# Fitting a nanobody to a Coccinia grandis lectin

The binder covers a patch of loops and strands on a lectin from Coccinia grandis, where aromatic side chains, tryptophans especially, lie among threonines, aspartates and arginines.

Target sequence: LNQEKLSSTHFLLFPRAATLTWSDDTRYWSWNPVDFCGYQLEEAQLSRVSWFDCRWTVNTTDLKTNVWYNVFLKVQMGSGASGWNTPLNLELEMPNGSKQASQVVLNDRPRDVWFKLQMGNLMVSDSETCGALRMSLYNHQTNWKMGATLGPLALEA

Starting nanobody (VHH) sequence: EVQLVESGGGLVQPGGSLRLSCAASGFNFENYPMSWVRQAPGKGLEWVATIGFENDYKDYVDSVKGRFTISRDNAKKSLYLQMNSLRAEDTAVYYCARALSRGLDFDYRGQGTLVTVSS

In silico complex, binder last:
Amino acid sequence: LNQEKLSSTHFLLFPRAATLTWSDDTRYWSWNPVDFCGYQLEEAQLSRVSWFDCRWTVNTTDLKTNVWYNVFLKVQMGSGASGWNTPLNLELEMPNGSKQASQVVLNDRPRDVWFKLQMGNLMVSDSETCGALRMSLYNHQTNWKMGATLGPLALEA
Amino acid sequence: EVQLVESGGGLVQPGGSLRLSCAASGFNFENYPMSWVRQAPGKGLEWVATIGFENDYKDYVDSVKGRFTISRDNAKKSLYLQMNSLRAEDTAVYYCARALSRGLDFDYRGQGTLVTVSS
């Protein structure tokens, strides 16, 4: 199990809960163990991919209604990270199909330190039916993206 | 072992349609973008189309836009190419490919299926 509900207002998805391009191929990804509150979970360390695409899905039943959540992805750019000079697309899609979309360039971020990448914010209303929240981070340009490590995606009130 | 097996090729008249299929096995199909590439007789390999994991982010070479539709069914581990309004220049062996990127960057392709467009 790669997701943790720490409270009604704090929810984590570790990278095994995501769909990541080529993620089961050890030529392209290394999965590093971390201990989180007694659970053995993993970070996803990227060697390289060209079609970079990461997707998370959360059921609205896992979240408290009428509460604003901030959505962050924990990322570390390794000292050898390269290919991040073009924009990454960030998308957060509500069950009704409404979407927050933005772009970020990671090339100038400090190396070898964790940072929070803001994905967006959201509120699930009482009137929303059961459905899926979809979050994605992607760049499908043909250059190789190298040397980033993905930690958990967090939804925090 | 990665296997990709194409089918659905055949002889068709100009203006006709064909639907190609590709059965994938030996890998977690749902984590991979997929491509169709083709090779006309006596010519090099040409990229045709690429699709993302969730039947999305579809991209096509200009010569087939509006006529060809790439699609996938992850439950069936299958890739498809619907080819409409076929032209003589579409004659080629069509290959299903496990894509590293759009274009001709892939690690595996199948044995191909022949499409012949001729009166």
């Amino acid at each position: 199990l790669n997701q943790e509900k720490l409270s009604s207002t704090h929810f984590l998805l570790f990278p095994r809960a995501a769909t990541l391009t080529w993620s089961d191929d050890t030529r392209y990804w290394s999965w590093n163990p971390v201990d989180f509150c007694g659970y053995q979970l993993e970070e996803a360390q990227l060697s390289r991919v060209s079609w970079f695409d990461c997707r998370w899905t959360v059921n609205t039943t896992d979240l408290k209604t009428n509460v604003w959540y901030n959505v962050f992805l924990k990322v570390q750019m390794g000292s050898g990270a390269s290919g991040w000079n073009t924009p990454l697309n960030l998308e957060l899609e509500m069950p009704n199909g409404s979407k927050q979309a933005s772009q970020v360039v990671l090339n100038d971020r400090p190396r070898d330190v964790w940072f929070k990448l803001q994905m967006g914010n959201l509120m699930v209303s009482d009137s929303e039916t059961c459905g899926a929240l979809r979050m994605s981070l992607y760049n499908h340009q043909t250059n190789w993206k190298m040397g980033a490590t993905l930690g958990p995606l967090a939804l925090e009130a | 072992e990665v296997q990709l097996v194409e089918s659905g090729g055949g002889l068709v008249q100009p203006g006709g349609s064909l639907r190609l299929s590709c059965a994938a096995s030996g890998f977690n199909f749902e984590n991979y973008p997929m491509s169709w590439v083709r090779q006309a007789p006596g010519k090099g390999l040409e990229w045709v189309a690429t699709i993302g994991f969730e039947n999305d982010y579809k991209d096509y070479v200009d010569s087939v836009k509006g006529r060809f539709t790439i699609s996938r069914d992850n439950a069936k581990k299958s890739l498809y190419l619907q080819m409409n309004s076929l032209r003589a220049e579409d004659t080629a062996v069509y290959y299903c490919a496990r894509a590293l990127s759009r274009g001709l960057d892939f690690d595996y392709r199948g044995q191909g299926t022949l499409v012949t467009v001729s009166s």

Every structure and every effect on binding described here comes from computation, not experiment. Residues are numbered sequentially along each chain rather than by an antibody scheme, and CDR1, CDR2 and CDR3 are the nanobody's binding loops. Each variant is made from, and compared with, the best design so far, initially the starting sequence.

1. Binder F53 in CDR2 rests on target T19, T21, D53 and R55, while binder A99 in CDR3 makes a backbone hydrogen bond to target W22. What do F53W and A99S do together? Result: The pair is expected to reduce affinity greatly and is dropped. No reliable pose emerges, so contacts cannot show which change is responsible.

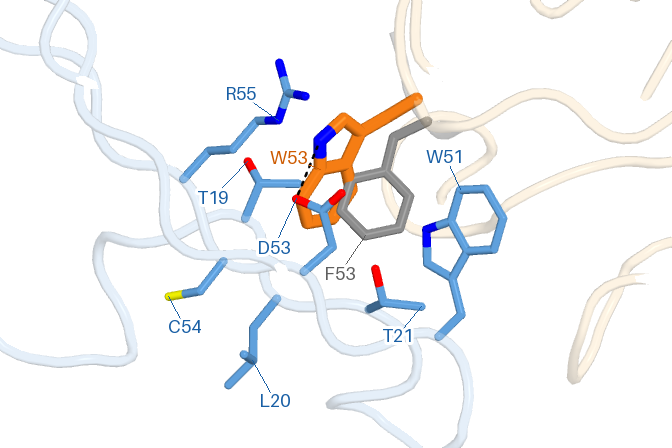
F53W, with the old side chain gray, the new one orange, and target residues including T19, T21, D53 and R55 blue. Only one of the repeated predictions is pictured each time, with dashes for its possible hydrogen bonds; only those that persist from model to model count as bonds in the text.

2. Binder Y57 in CDR2 touches target W51, R55, Y138 and H140. Binder L100 in CDR3 lies against target W22, Y28 and W144 and shares a backbone hydrogen bond with W51. How do Y57S and L100N fare? Result: They are expected to reduce affinity sharply, and neither is kept. The binder's placement becomes uncertain, plausibly because small or polar side chains cover these aromatic surfaces poorly.

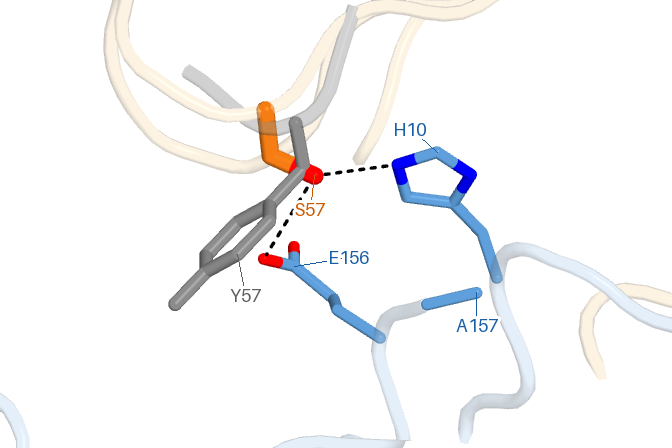
Y57S, with the old binder overlaid on the new pose, and target H10, E156 and A157.

3. Binder Y32 in CDR1 contacts target W22 and D24, hydrogen bonding to the latter, and binder Y57 meets target W51, R55, Y138 and H140. What follows from Y32F with Y57M? Result: This variant is expected to reduce affinity by a wide margin and is discarded. It removes a hydroxyl at 32 and a ring at 57, but without a trustworthy pose neither loss can be singled out.

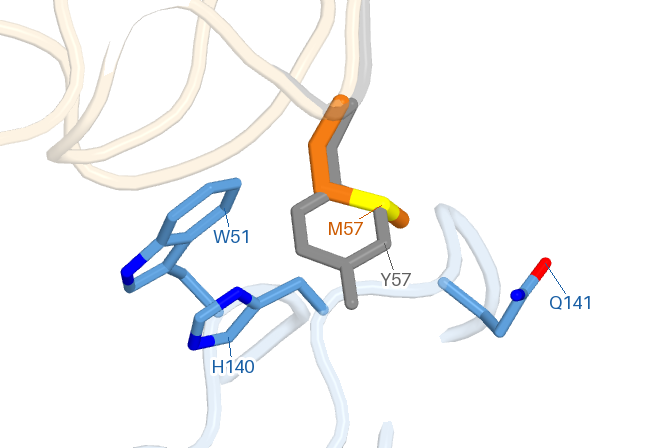
Y57M, with the old binder overlaid on the new pose, and target W51, H140 and Q141.

4. Binder F53 still sits on target T19, T21, D53 and R55. What does F53W do alone? Result: By itself it is expected to reduce affinity greatly, so F53 stays. The pose is again unreliable. Tryptophan's double ring may be too bulky here, and it could account for the first variant's outcome without A99S.

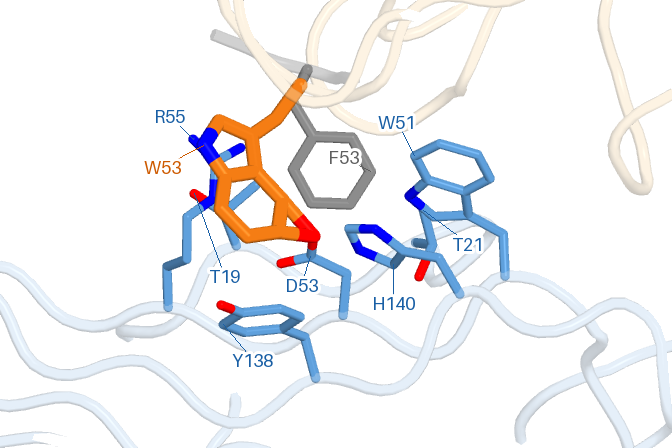
F53W with target residues including T19, T21, W51, D53 and R55.

5. Binder D56 in CDR2 forms a salt bridge with target R55. What happens when D56E lengthens the side chain by one carbon? Result: The change is expected to reduce affinity and is not kept. E56 loses the bridge and lies near the similarly charged target E93, while other contacts rearrange. The position of the charge seems to matter as well as its sign.

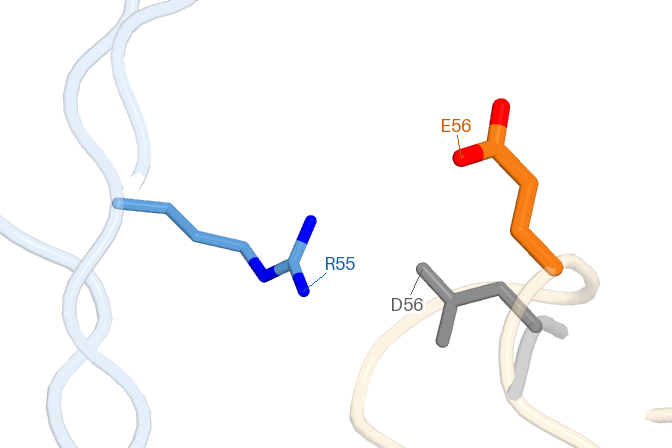
D56E with target R55.

6. Beside binder F53 and its contacts with target T19, T21, D53 and R55, binder E54 leans on target R55 and forms a salt bridge with it. What comes of F53W plus E54N? Result: The combination, expected to reduce affinity strongly, is set aside. W53 adds contacts with target L20 and C54, but N54 finds no stable partner, and binder D56 also loses its bridge to R55. Broader contact apparently cannot offset such disruption.

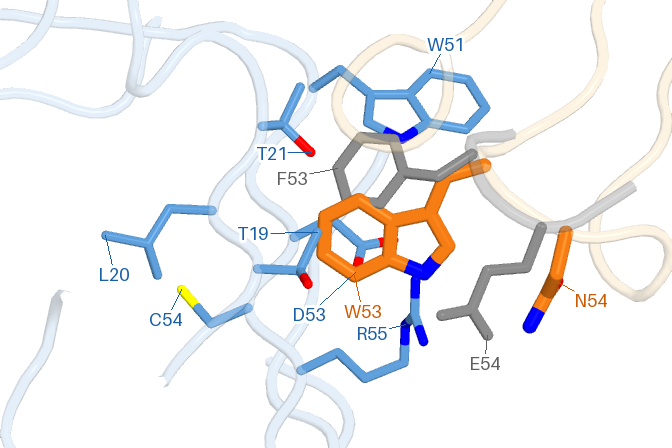
F53W and E54N with target residues including L20, D53, C54 and R55.

7. Binder Y32 lies against target W22 and D24, with a hydrogen bond to D24. How does the smaller, nonpolar side chain of Y32L compare? Result: It is expected to enhance affinity, and this variant becomes the best design so far. L32 touches only W22, while binder N31 gains a hydrogen bond to D24. Leucine probably supplies enough hydrophobic contact while its neighbor satisfies the aspartate.

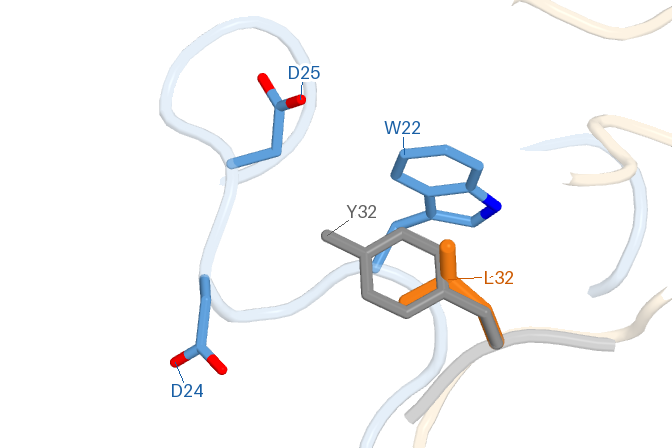
Y32L with target W22, D24 and D25.

8. Binder E54 now only grazes target R55, and binder A99 retains its backbone hydrogen bond to target W22. What is the effect of E54W with A99S? Result: Together they are expected to enhance affinity, and both are carried forward. W54 lies against target R55 and R134, while S99 preserves the backbone bond. Aromatic rings pair well with arginine's flat, charged group, which may explain the gain, although neither change is tested alone.

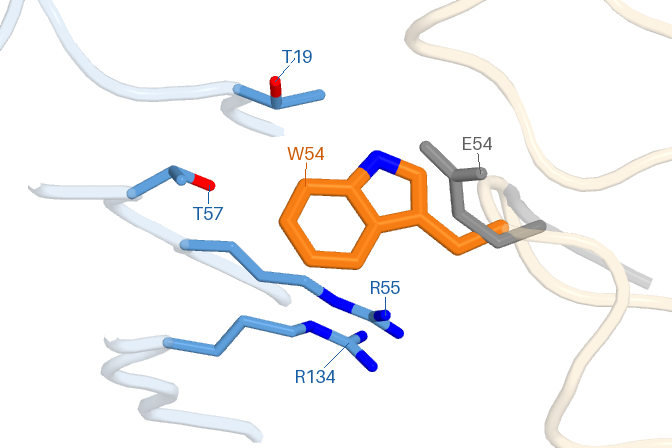
E54W with target T19, R55, T57 and R134.

9. Binder D56 still forms its salt bridge with target R55, now with binder W54 nearby. What does D56E do in this setting? Result: Affinity is expected to stay about the same, and D56 remains. This time E56 keeps the bridge, and other contacts are both gained and lost. The surviving charge pair may be why the earlier penalty does not recur.

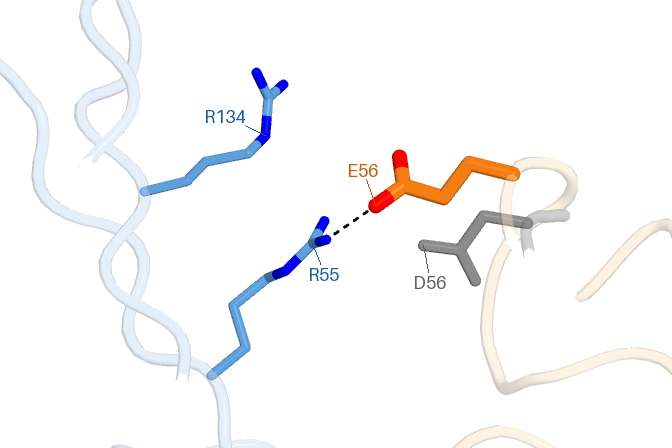
D56E with target R55 and R134.

10. Binder N31 in CDR1 hydrogen bonds to target S23 and D24 and, backbone to backbone, to W22. Binder Y57 contacts target W51, R55, Y138 and H140. Where do N31F and Y57M lead? Result: They are expected to reduce affinity severely and are dropped. No dependable pose is found. Phenylalanine cannot replace asparagine's side-chain hydrogen bonds, and methionine has no ring, so either change could be costly.

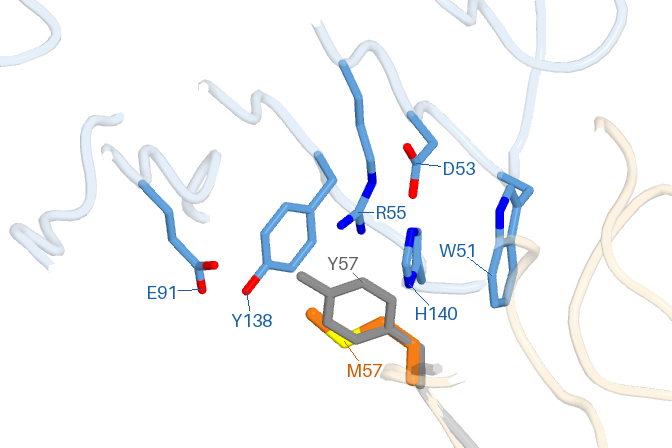
Y57M with target residues including W51, R55, Y138 and H140.

11. In the best design so far, binder F53 touches target T19, T21 and D53. What if F53I exchanges its ring for a branched side chain? Result: Isoleucine is expected to enhance affinity and is adopted. It keeps those contacts and adds target R55. Binder R102 gains a hydrogen bond to the backbone of target H140, though binder Y57 loses touch with target R55 and Y138. A more compact residue may let the loops settle more favorably.

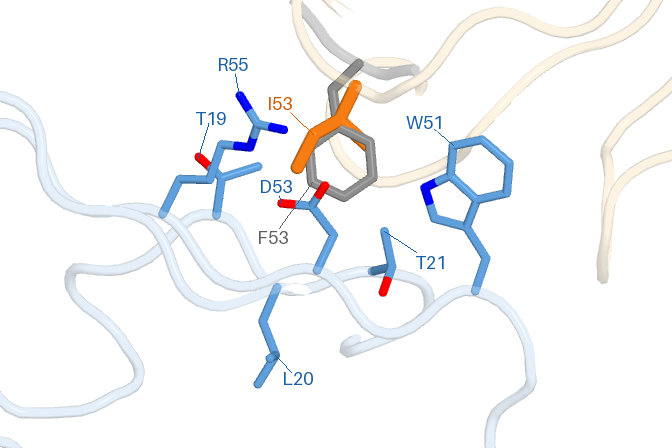
F53I with target residues including T19, T21, D53 and R55.

12. Binder I53 nestles against target T19, T21, D53 and R55. How does the interface respond to I53W? Result: The change is expected to reduce affinity, so I53 stays. W53 touches T19 and D53 and hydrogen bonds to T21, but gives up R55. Binder N31, P33 and W54 lose interactions with target D24, T21 and R134, respectively. The bulk probably disturbs more than the new bond repays.

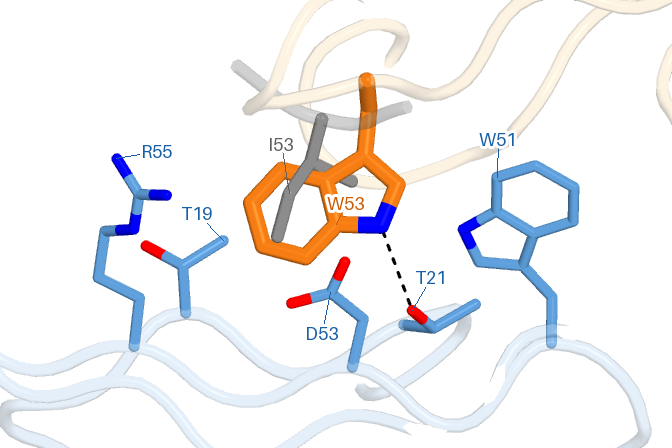
I53W with target T19, T21, W51, D53 and R55.

13. Binder I53 contacts target T19, T21, D53 and R55, while binder Y57 now rests on target W51 and H140. What do I53L and Y57F bring? Result: The pair is expected to enhance affinity and is kept. L53 touches only target D53, but binder W54 picks up target T19 and D53 as it leaves R134. F57 holds both of tyrosine's contacts and adds target Y138. The gain may come from this shared repacking and cannot be assigned to either change alone.

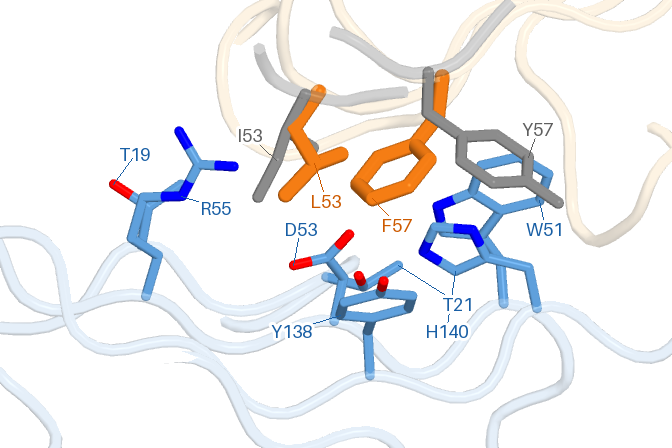
I53L and Y57F with target residues including W51, D53, Y138 and H140.

14. Binder L32 touches target W22, and binder R102 in CDR3 contacts target T142 and hydrogen bonds to the backbone of target H140. What happens with L32Y and R102P? Result: This variant is expected to reduce affinity and is not adopted. Y32 regains its contact and hydrogen bond with target D24 as binder N31 loses its own bond there. P102 meets target W51 instead of arginine's partners. Undoing Y32L probably contributes, and the rigid proline may too.

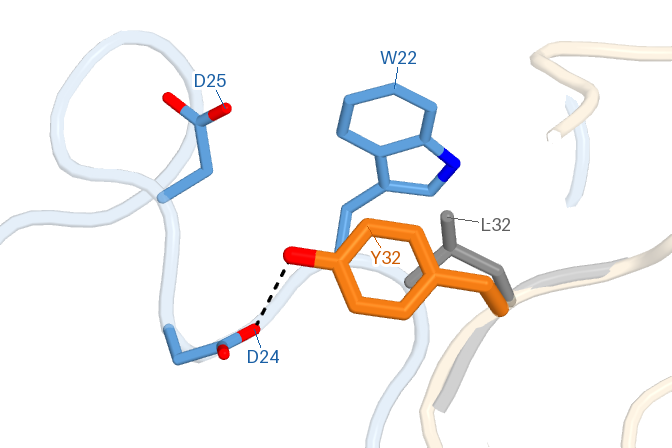
L32Y with target W22, D24 and D25.

The best design overall is variant 13, which carries Y32L, F53L, E54W, Y57F and A99S. Together these changes are expected to enhance affinity greatly over the start, and the interface is predicted with confidence.

Final sequence: EVQLVESGGGLVQPGGSLRLSCAASGFNFENLPMSWVRQAPGKGLEWVATIGLWNDFKDYVDSVKGRFTISRDNAKKSLYLQMNSLRAEDTAVYYCARSLSRGLDFDYRGQGTLVTVSS

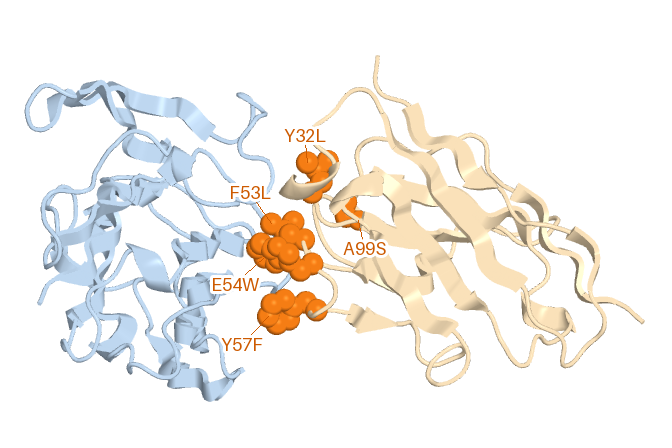
The whole final complex, with the target pale blue, the binder pale orange and the side chains that differ from the start as orange spheres.

The predictions favor a binder that covers this lectin's aromatic residues with nonpolar surface. Binder L32 and L100 meet target W22, with L100 also reaching target Y28 and W144, while binder P33, T50 and F57 lie against target W51. In CDR2, the preferred arrangement is a compact aliphatic residue at 53, tryptophan at 54 and an aromatic ring at 57, though the evidence for the last two comes from paired changes.

Polar contacts complete the modelled interface. Binder N28 and N31 hydrogen bond to target D24, binder D56 and D107 pair with target R55 and R27, and binder S99, S101 and R102 hydrogen bond to target W22, S50 and H140, respectively. The predictions argue most clearly against tryptophan at binder position 53. They also disfavor tyrosine in place of leucine at 32, changes that break the salt bridge at 56 and, less certainly, loss of the ring at 57.